# Nanobody mutations against a Nocardia STAS domain-containing protein

The target is a STAS domain-containing protein from an unclassified Nocardia, possibly a single domain of it.

Target sequence: MQQRSHGANVVLAVEGEVDMSSAPVLNSALEQALRAHPPVLVVDMSKVEFFGSAGMSVLIAASDAQPNTLRVVPSYAVRRPIEVAALDQLLALFDTVEAALAAGGTPPIG

Starting nanobody, numbered sequentially along the chain: EVQLVESGGGLVQAGGSLRLSCVASGITIGNDILAWYRQPPGNERDWVATIVLRHTVYADSVKGRFTVSRDNAKNTLYLQMNSLEPEDTATYYCWDFNNNIWGQGTLVTVSS

A model of the two together, with the target as the first chain:
Amino acid sequence: MQQRSHGANVVLAVEGEVDMSSAPVLNSALEQALRAHPPVLVVDMSKVEFFGSAGMSVLIAASDAQPNTLRVVPSYAVRRPIEVAALDQLLALFDTVEAALAAGGTPPIG
Amino acid sequence: EVQLVESGGGLVQAGGSLRLSCVASGITIGNDILAWYRQPPGNERDWVATIVLRHTVYADSVKGRFTVSRDNAKNTLYLQMNSLEPEDTATYYCWDFNNNIWGQGTLVTVSS
Repeated sequence: MQQRSHGANVVLAVEGEVDMSSAPVLNSALEQALRAHPPVLVVDMSKVEFFGSAGMSVLIAASDAQPNTLRVVPSYAVRRPIEVAALDQLLALFDTVEAALAAGGTPPIG
Repeated sequence: EVQLVESGGGLVQAGGSLRLSCVASGITIGNDILAWYRQPPGNERDWVATIVLRHTVYADSVKGRFTVSRDNAKNTLYLQMNSLEPEDTATYYCWDFNNNIWGQGTLVTVSS
């Protein structure tokens, strides 16, 4: 997993498989990226080939920890299980890193 | 053998309540992503609710009336259904996403 800054924002690039054995590594990387309290954290999962329920739980927990911060760019392998479990209501999904970075403001409007 | 077994279905008057149970055996549901689906007579299976960690999400048609919960000590997923309507008539299935296992279903019939 590779982290880079984009202005005040953070992009975390994830590749390969996110399963029960690797989901803790993803969790640690997300916790580390969120410590700086970036306005936006983009998790680029566009190159993830396999994504299991353990990884999905990690994404939900990270989104809950800092609301309106996490934006996910899924591959098909990531998007499909999220949609099948109807969890796309809890995660902000984008087609590209550029779209995720360009999207304005806080999604919820009070 | 690994299985999910739903129970608690039955005939109920509109406006009534039922609590469905889904007991897992051969696996521990723990923090699995768990869901309820329903299949109305002659129709396709529709999503009802999902529970992941402490989060619950509901189909719009059941929000405010249905509550999903789990009891890990009893290895059981629950669906509390209040203010039932005839449109809620269906066979209700529980689903463990992590293991891709479905129950056999429990029939709920809501009469007007």

All structures and binding changes described here are computational predictions, and none has been checked by measurement.

## Step 1: F97H

F97H, in the binder's CDR3, causes a large predicted loss against the starting design, which remains the baseline. F97 packs against the helical target residues S53 and M56, whereas the histidine variant cannot be placed on the target with confidence. A polar ring is probably a poor match for the greasy methionine.

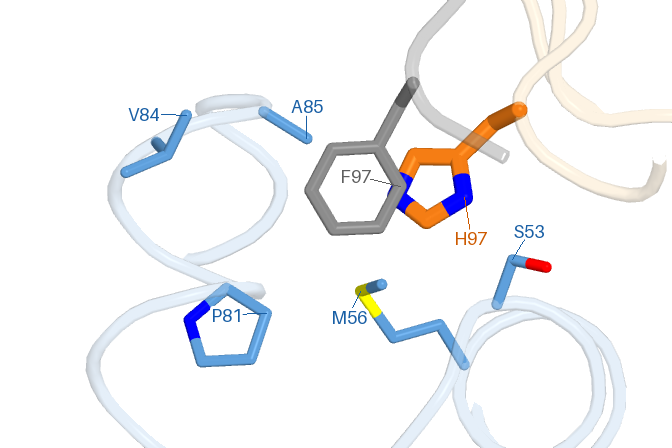
F97H near target S53, M56, P81, V84 and A85, with the old side chain gray, the new one orange and target residues blue. Throughout, dashed lines are the polar contacts of just the one model drawn; the description keeps to bonds found in a majority of the models.

## Step 2: T50N

Predicted affinity falls with T50N, in CDR2, and the mutation is dropped. T50 hydrogen-bonds to the backbone of target A85. Asparagine can also donate hydrogen bonds, but it yields no reliable binding geometry, suggesting that the reach and shape of threonine matter.

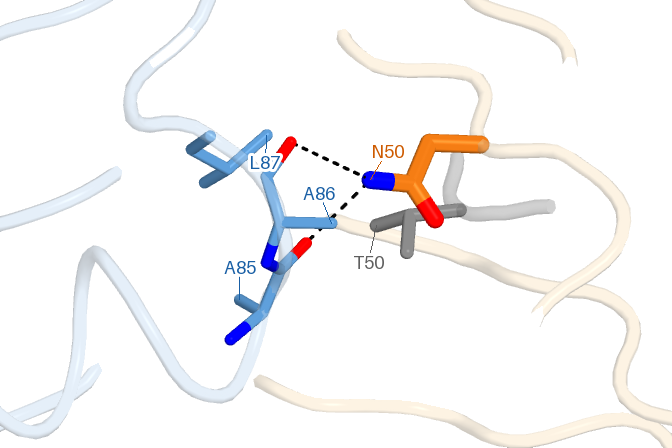
T50N beside target A85, A86 and L87.

## Step 3: Y58H

Y58H leaves predicted binding about the same and is not adopted. Either ring at this CDR2 position only grazes target Q89, so there is little contact to gain or lose.

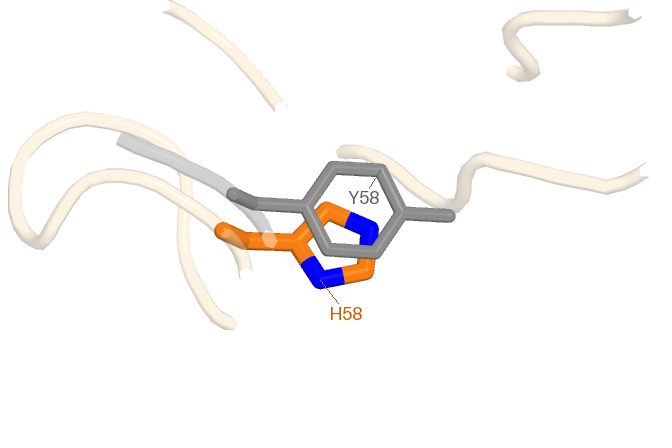
Y58H, with no target residue close enough to draw.

## Step 4: V52Y

The calculation is essentially indifferent to V52Y, in CDR2, and the baseline stands. Valine rests against target I60 and L87. Tyrosine keeps I60, gives up L87, and both packs against and hydrogen-bonds to target S57, while binder L53 loses target A61. These changes may cancel.

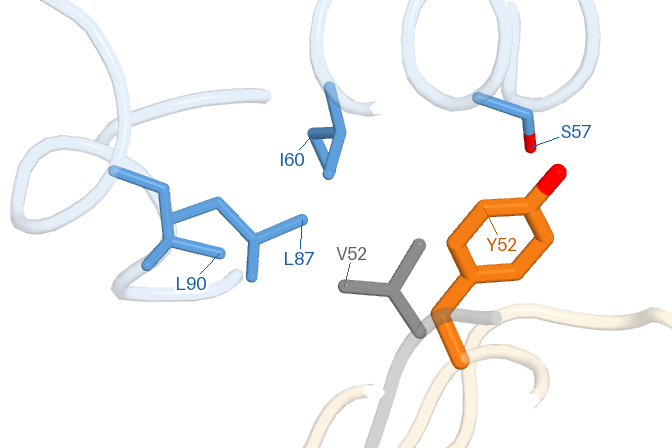
V52Y with target S57, I60, L87 and L90.

## Step 5: V57L

V57L, in CDR2, gives a better predicted binder and becomes the baseline. Valine reaches only target L90, but leucine also meets L87 and Q89, and binder W95 gains contact with target A85. The longer aliphatic side chain probably covers this leucine-rich patch more fully.

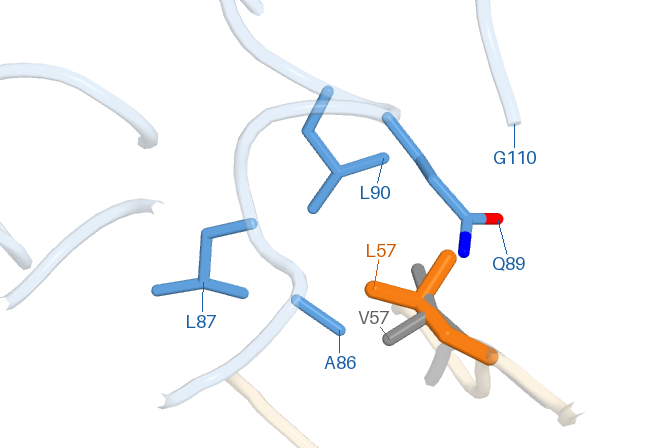
V57L among target A86, L87, Q89, L90 and G110.

## Step 6: I33L/L57Y/F97I

I33L/L57Y/F97I is strongly disfavored by the calculation and is discarded. In the baseline, I33 in CDR1 packs against target M56 and L87, L57 against L87, Q89 and L90, and F97 against S53, M56 and P81. The variant has no dependable bound arrangement. Reshaping these hydrophobic contacts together may spoil the fit, but no single mutation can be blamed.

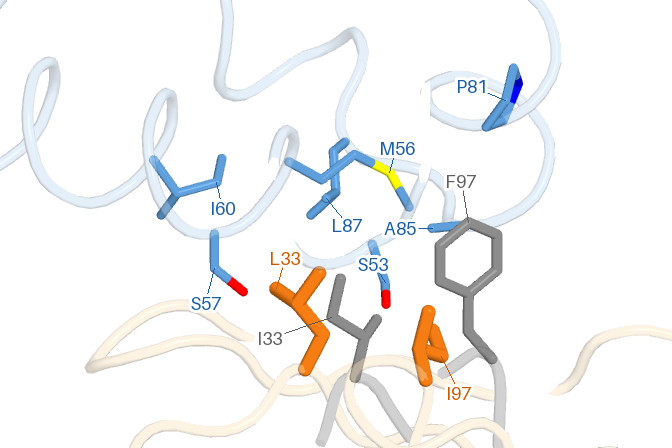
I33L and F97I with target S53, M56, S57, I60, P81, A85 and L87.

## Step 7: L53R

L53R, in CDR2, is predicted to strengthen binding and joins V57L in the baseline. Arginine preserves leucine's packing on target I60 and A61 and extends to D64, forming a salt bridge. Binder V52 loses target L87. Arginine appears to suit this helix because its aliphatic stem covers the nonpolar residues while its charged tip reaches the aspartate.

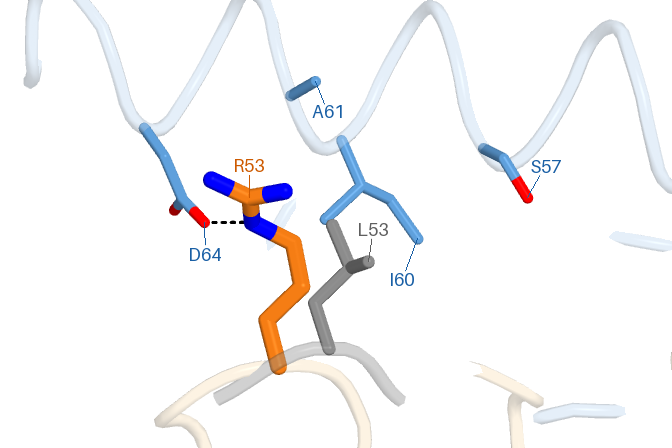
L53R alongside target S57, I60, A61 and D64.

## Step 8: T56Q/F97V/N98S

Predicted affinity rises with T56Q/F97V/N98S, and all three mutations enter the baseline. Binder position 56, in CDR2, has no persistent target contact before or after. In CDR3, F97 touches target S53, M56, P81 and A85, of which valine retains only A85. N98 packs against target S53, whereas S98 hydrogen-bonds to it through the backbone. Binder V52 loses target I60.

Smaller side chains may let CDR3 settle into hydrogen-bonding position, although the gain cannot be assigned to one mutation.

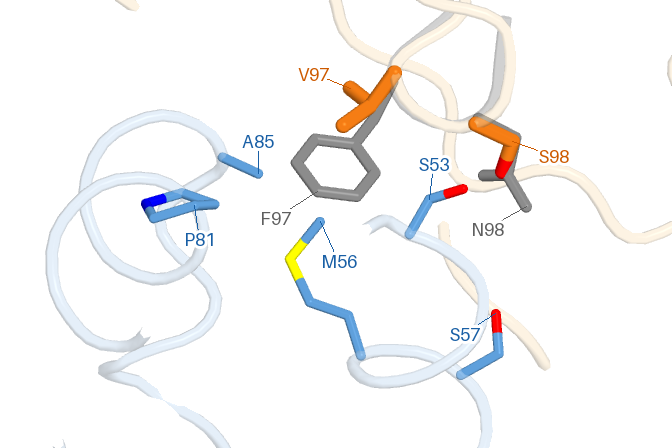
F97V and N98S near target S53, M56, S57, P81 and A85.

## Step 9: S98G

S98G produces a much poorer predicted binder and is rejected. The backbone hydrogen bond to target S53 disappears, and glycine only brushes target G52, S53 and M56. Binder V52 regains target I60 and L87, but R53 loses its packing on target D64 and L57 loses Q89. Glycine still has the backbone groups needed for the bond, so its flexibility may be what unsettles the loop.

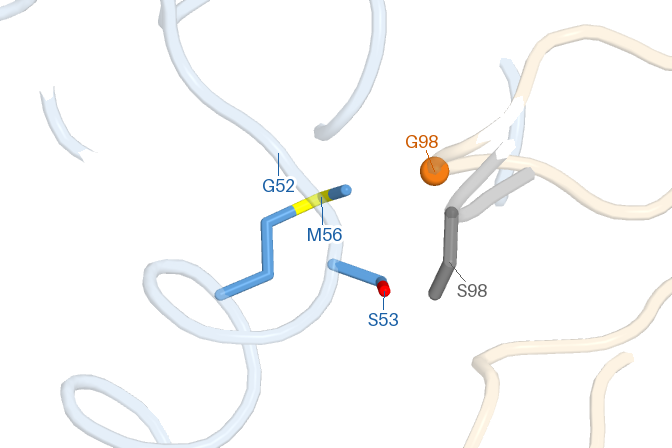
S98G near target G52, S53 and M56, with the old binder superposed on the new pose.

## Step 10: Y58F

Y58F makes no appreciable difference to predicted affinity, so tyrosine stays. Phenylalanine likewise just skims target Q89. Binder V52 picks up target L87, and R54 loses its packing on target D64. As with histidine, the result points to a peripheral position.

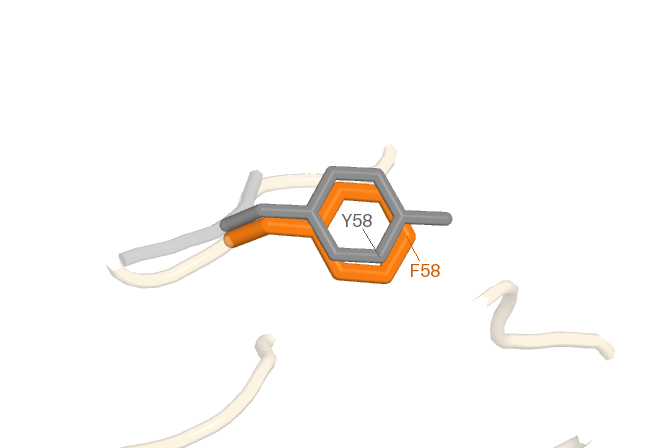
Y58F, with no target residue within drawing range.

## Step 11: R53K/Y58W/S98R

R53K/Y58W/S98R brings a predicted loss, leaving the baseline unchanged. Lysine keeps target I60 and A61 but makes no salt bridge to D64, despite its positive charge. W58 remains marginal at target Q89, and R98 grazes target S53 without the backbone hydrogen bond. Binder V52 gains target I60 and L87, while V97 loses A85. The missing polar interactions are plausible causes, though their effects are not separated.

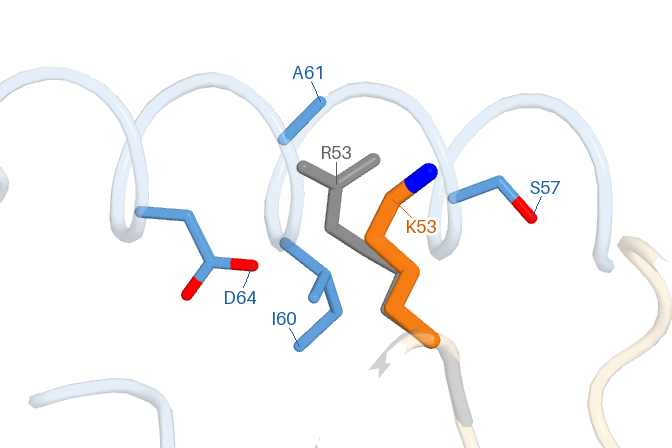
R53K with target S57, I60, A61 and D64.

## Step 12: V97P

Predicted affinity falls sharply with V97P, which is not kept. Valine sits against target A85, but proline has no steady partner. Binder S98 trades its backbone hydrogen bond to target S53 for another hydrogen bond to that residue, and R53 loses its packing on target D64. New contacts from binder I33 to target S53 and from W95 to target A85 evidently do not compensate. Proline's constrained backbone may distort CDR3.

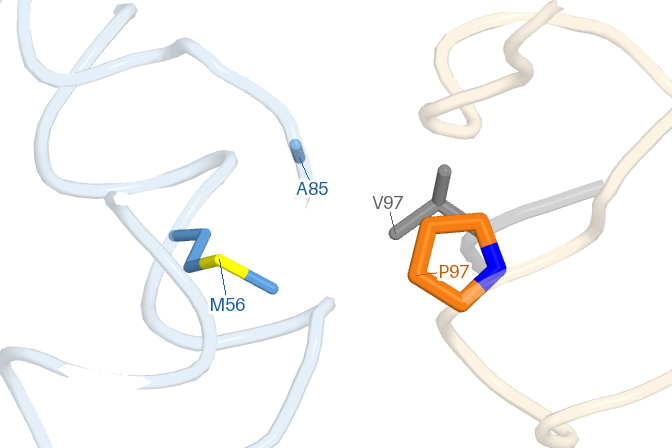
V97P near target M56 and A85.

## Step 13: H55L

H55L, in CDR2, is predicted to weaken binding greatly, and histidine is retained. H55 hydrogen-bonds to target D64 and packs against both D64 and L90. With leucine, the modelled complex is unreliable. Leucine could suit L90 but offers the carboxylate no polar partner, which may explain the loss.

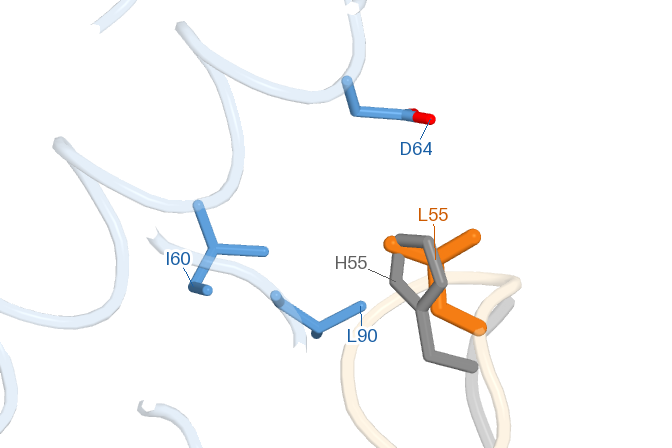
H55L with target I60, D64 and L90.

## Step 14: R53W/R54Y/Y58S

The calculation disfavors R53W/R54Y/Y58S, and the baseline holds. Both CDR2 arginines form salt bridges with target D64. W53 instead lies against target S57, I60 and A61, and Y54 offers D64 a neutral hydrogen bond. S58 hardly reaches target Q89, and binder V52 regains target I60. The added packing seems unable to replace the charge pairing, although these mutations are only assessed together.

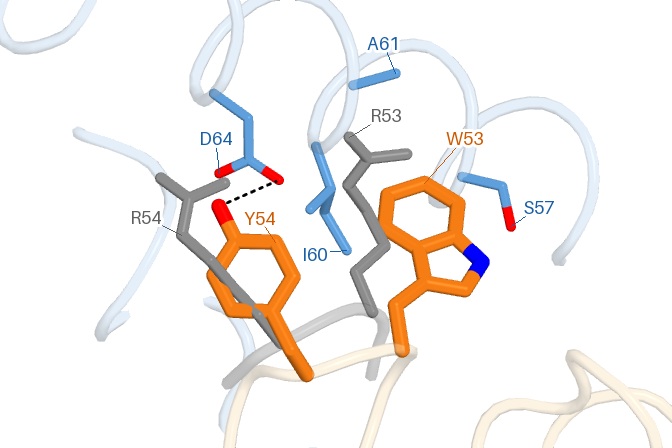
R53W and R54Y along target S57, I60, A61 and D64.

## Step 15: R53K/L57Y/Y58W

R53K/L57Y/Y58W incurs a large predicted loss and is set aside. The binder adopts a different pose, in which K53 has none of arginine's contacts with target I60, A61 and D64, and W58 has no stable contact either. Where L57 packs against target Q89 and L90, tyrosine keeps L90 and hydrogen-bonds to D64. L57Y appears in both this variant and that of step 6, so it may be too bulky, but it is not tested alone.

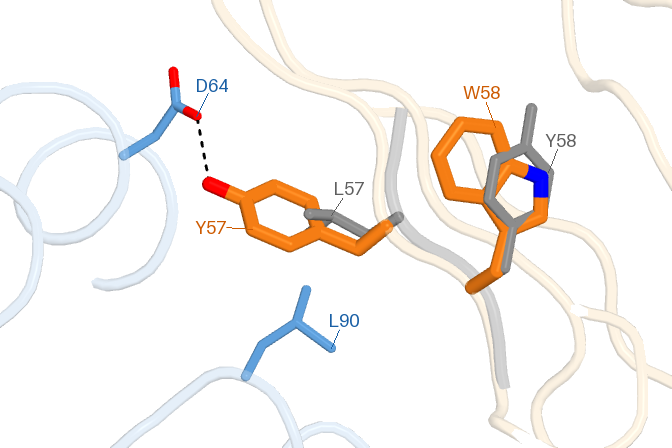
L57Y and Y58W near target D64 and L90, with the old binder superposed on the new pose.

## Step 16: L57E

With L57E the design is a far poorer predicted binder, so leucine stays. Glutamate packs against the same target residues, Q89 and L90, and the contacts alone do not explain the loss. A likely cost is the removal of water from a charged group beside a hydrophobic patch.

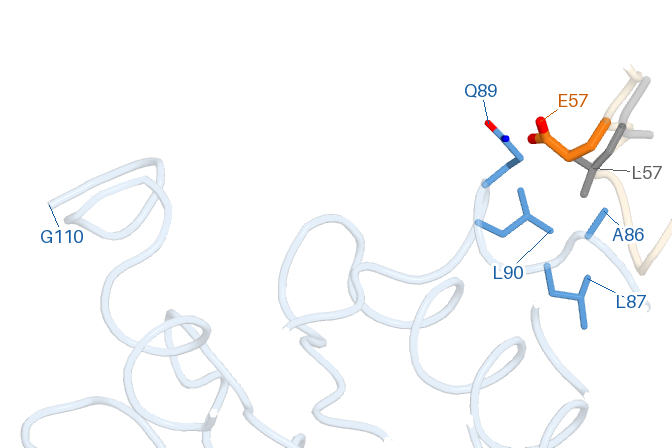
L57E among target A86, L87, Q89, L90 and G110.

## Step 17: T50K

T50K lowers predicted affinity steeply and is not carried forward. It removes the hydroxyl that bonds to the backbone of target A85, and no credible pose emerges. A long, charged side chain probably fits badly so close to the target's main chain.

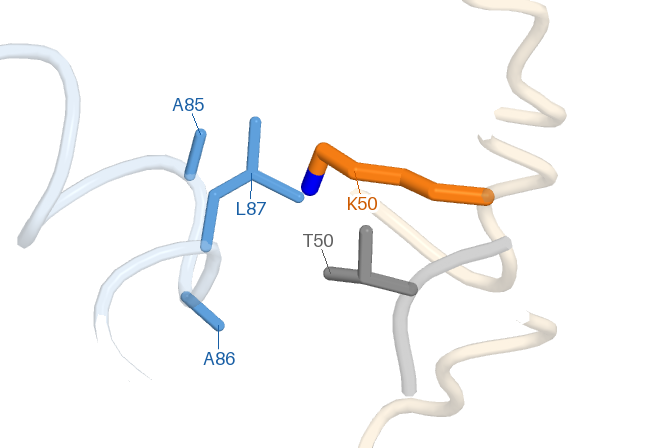
T50K beside target A85, A86 and L87.

## Step 18: T50R

T50R also gives a large predicted loss and is dropped. Arginine has hydrogen-bond donors, yet the bond to target A85 gives way to an uncertain pose. Together with asparagine and lysine, this suggests that the site needs a short donor.

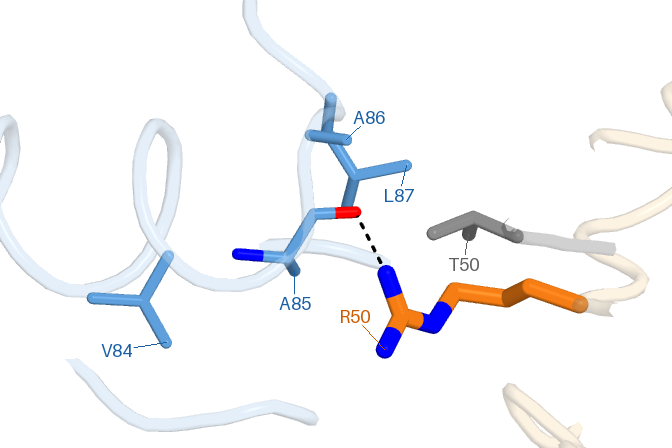
T50R beside target V84, A85, A86 and L87.

## Step 19: T50V/L57T/W95S

T50V/L57T/W95S is heavily disfavored by the calculation and does not replace the baseline. Valine lacks the hydroxyl that bonds to target A85, threonine shortens the side chain covering target Q89 and L90, and serine removes the CDR3 ring resting on target V84. The binder can no longer be positioned with confidence, and any of these changes could contribute.

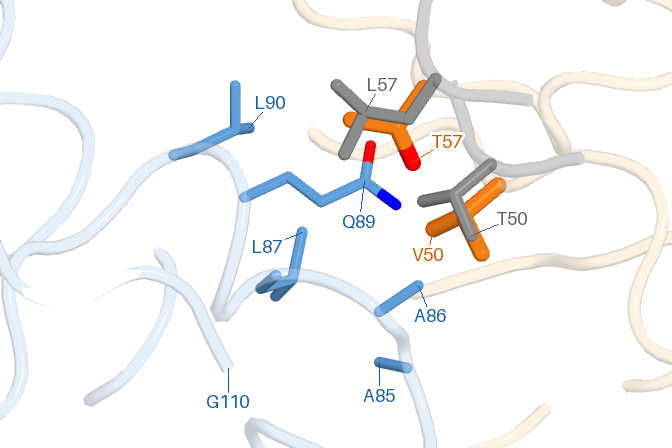
L57T and T50V with target A85, A86, L87, Q89, L90 and G110.

## Final design: L53R/T56Q/V57L/F97V/N98S

The best design overall is the baseline from step 8. It is a far better predicted binder than the starting nanobody, with moderate confidence in the modelled interface.

Final sequence: EVQLVESGGGLVQAGGSLRLSCVASGITIGNDILAWYRQPPGNERDWVATIVRRHQLYADSVKGRFTVSRDNAKNTLYLQMNSLEPEDTATYYCWDVSNNIWGQGTLVTVSS

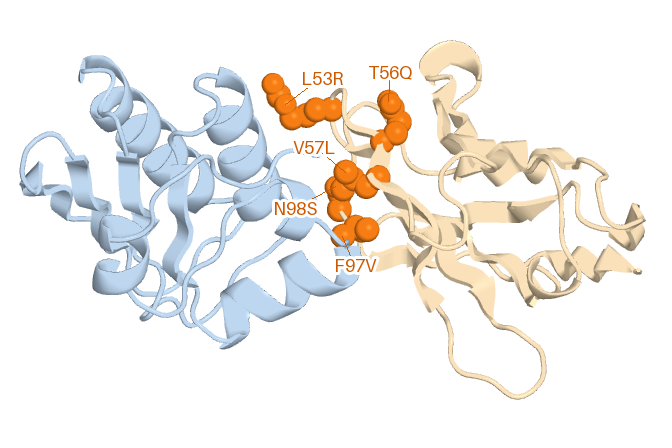
The whole final complex, with the target pale blue, the binder pale orange and side chains that differ from the start as orange spheres.

## What the predictions favor for this target

At target D64, the predictions favor charged and polar partners: arginines at binder positions 53 and 54 and histidine at 55. R53 also covers target I60 and A61. Variants with lysine or aromatic residues in place of the arginines do worse, though always alongside other mutations.

Around target V84 to L90, the calculation favors hydrophobic packing with short hydrogen bonds to the backbone. Leucine is the best residue tried at binder position 57, and threonine at 50. Binder I33 covers target L87 and W95 covers V84, though neither is varied alone. In the framework, Y37 bonds to the backbone of target V84 and W47 rests on the loop residue A86; both are untested.

In CDR3, the favored combination is a small hydrophobic valine at 97, against target A85, and serine at 98, with its backbone bond to target S53. Binder position 58 tolerates other rings, and position 52 accepts tyrosine, without predicted benefit.

The predictions argue against longer side chains at binder position 50, leucine at 55, negative charge at 57, histidine or proline at 97, and glycine at 98.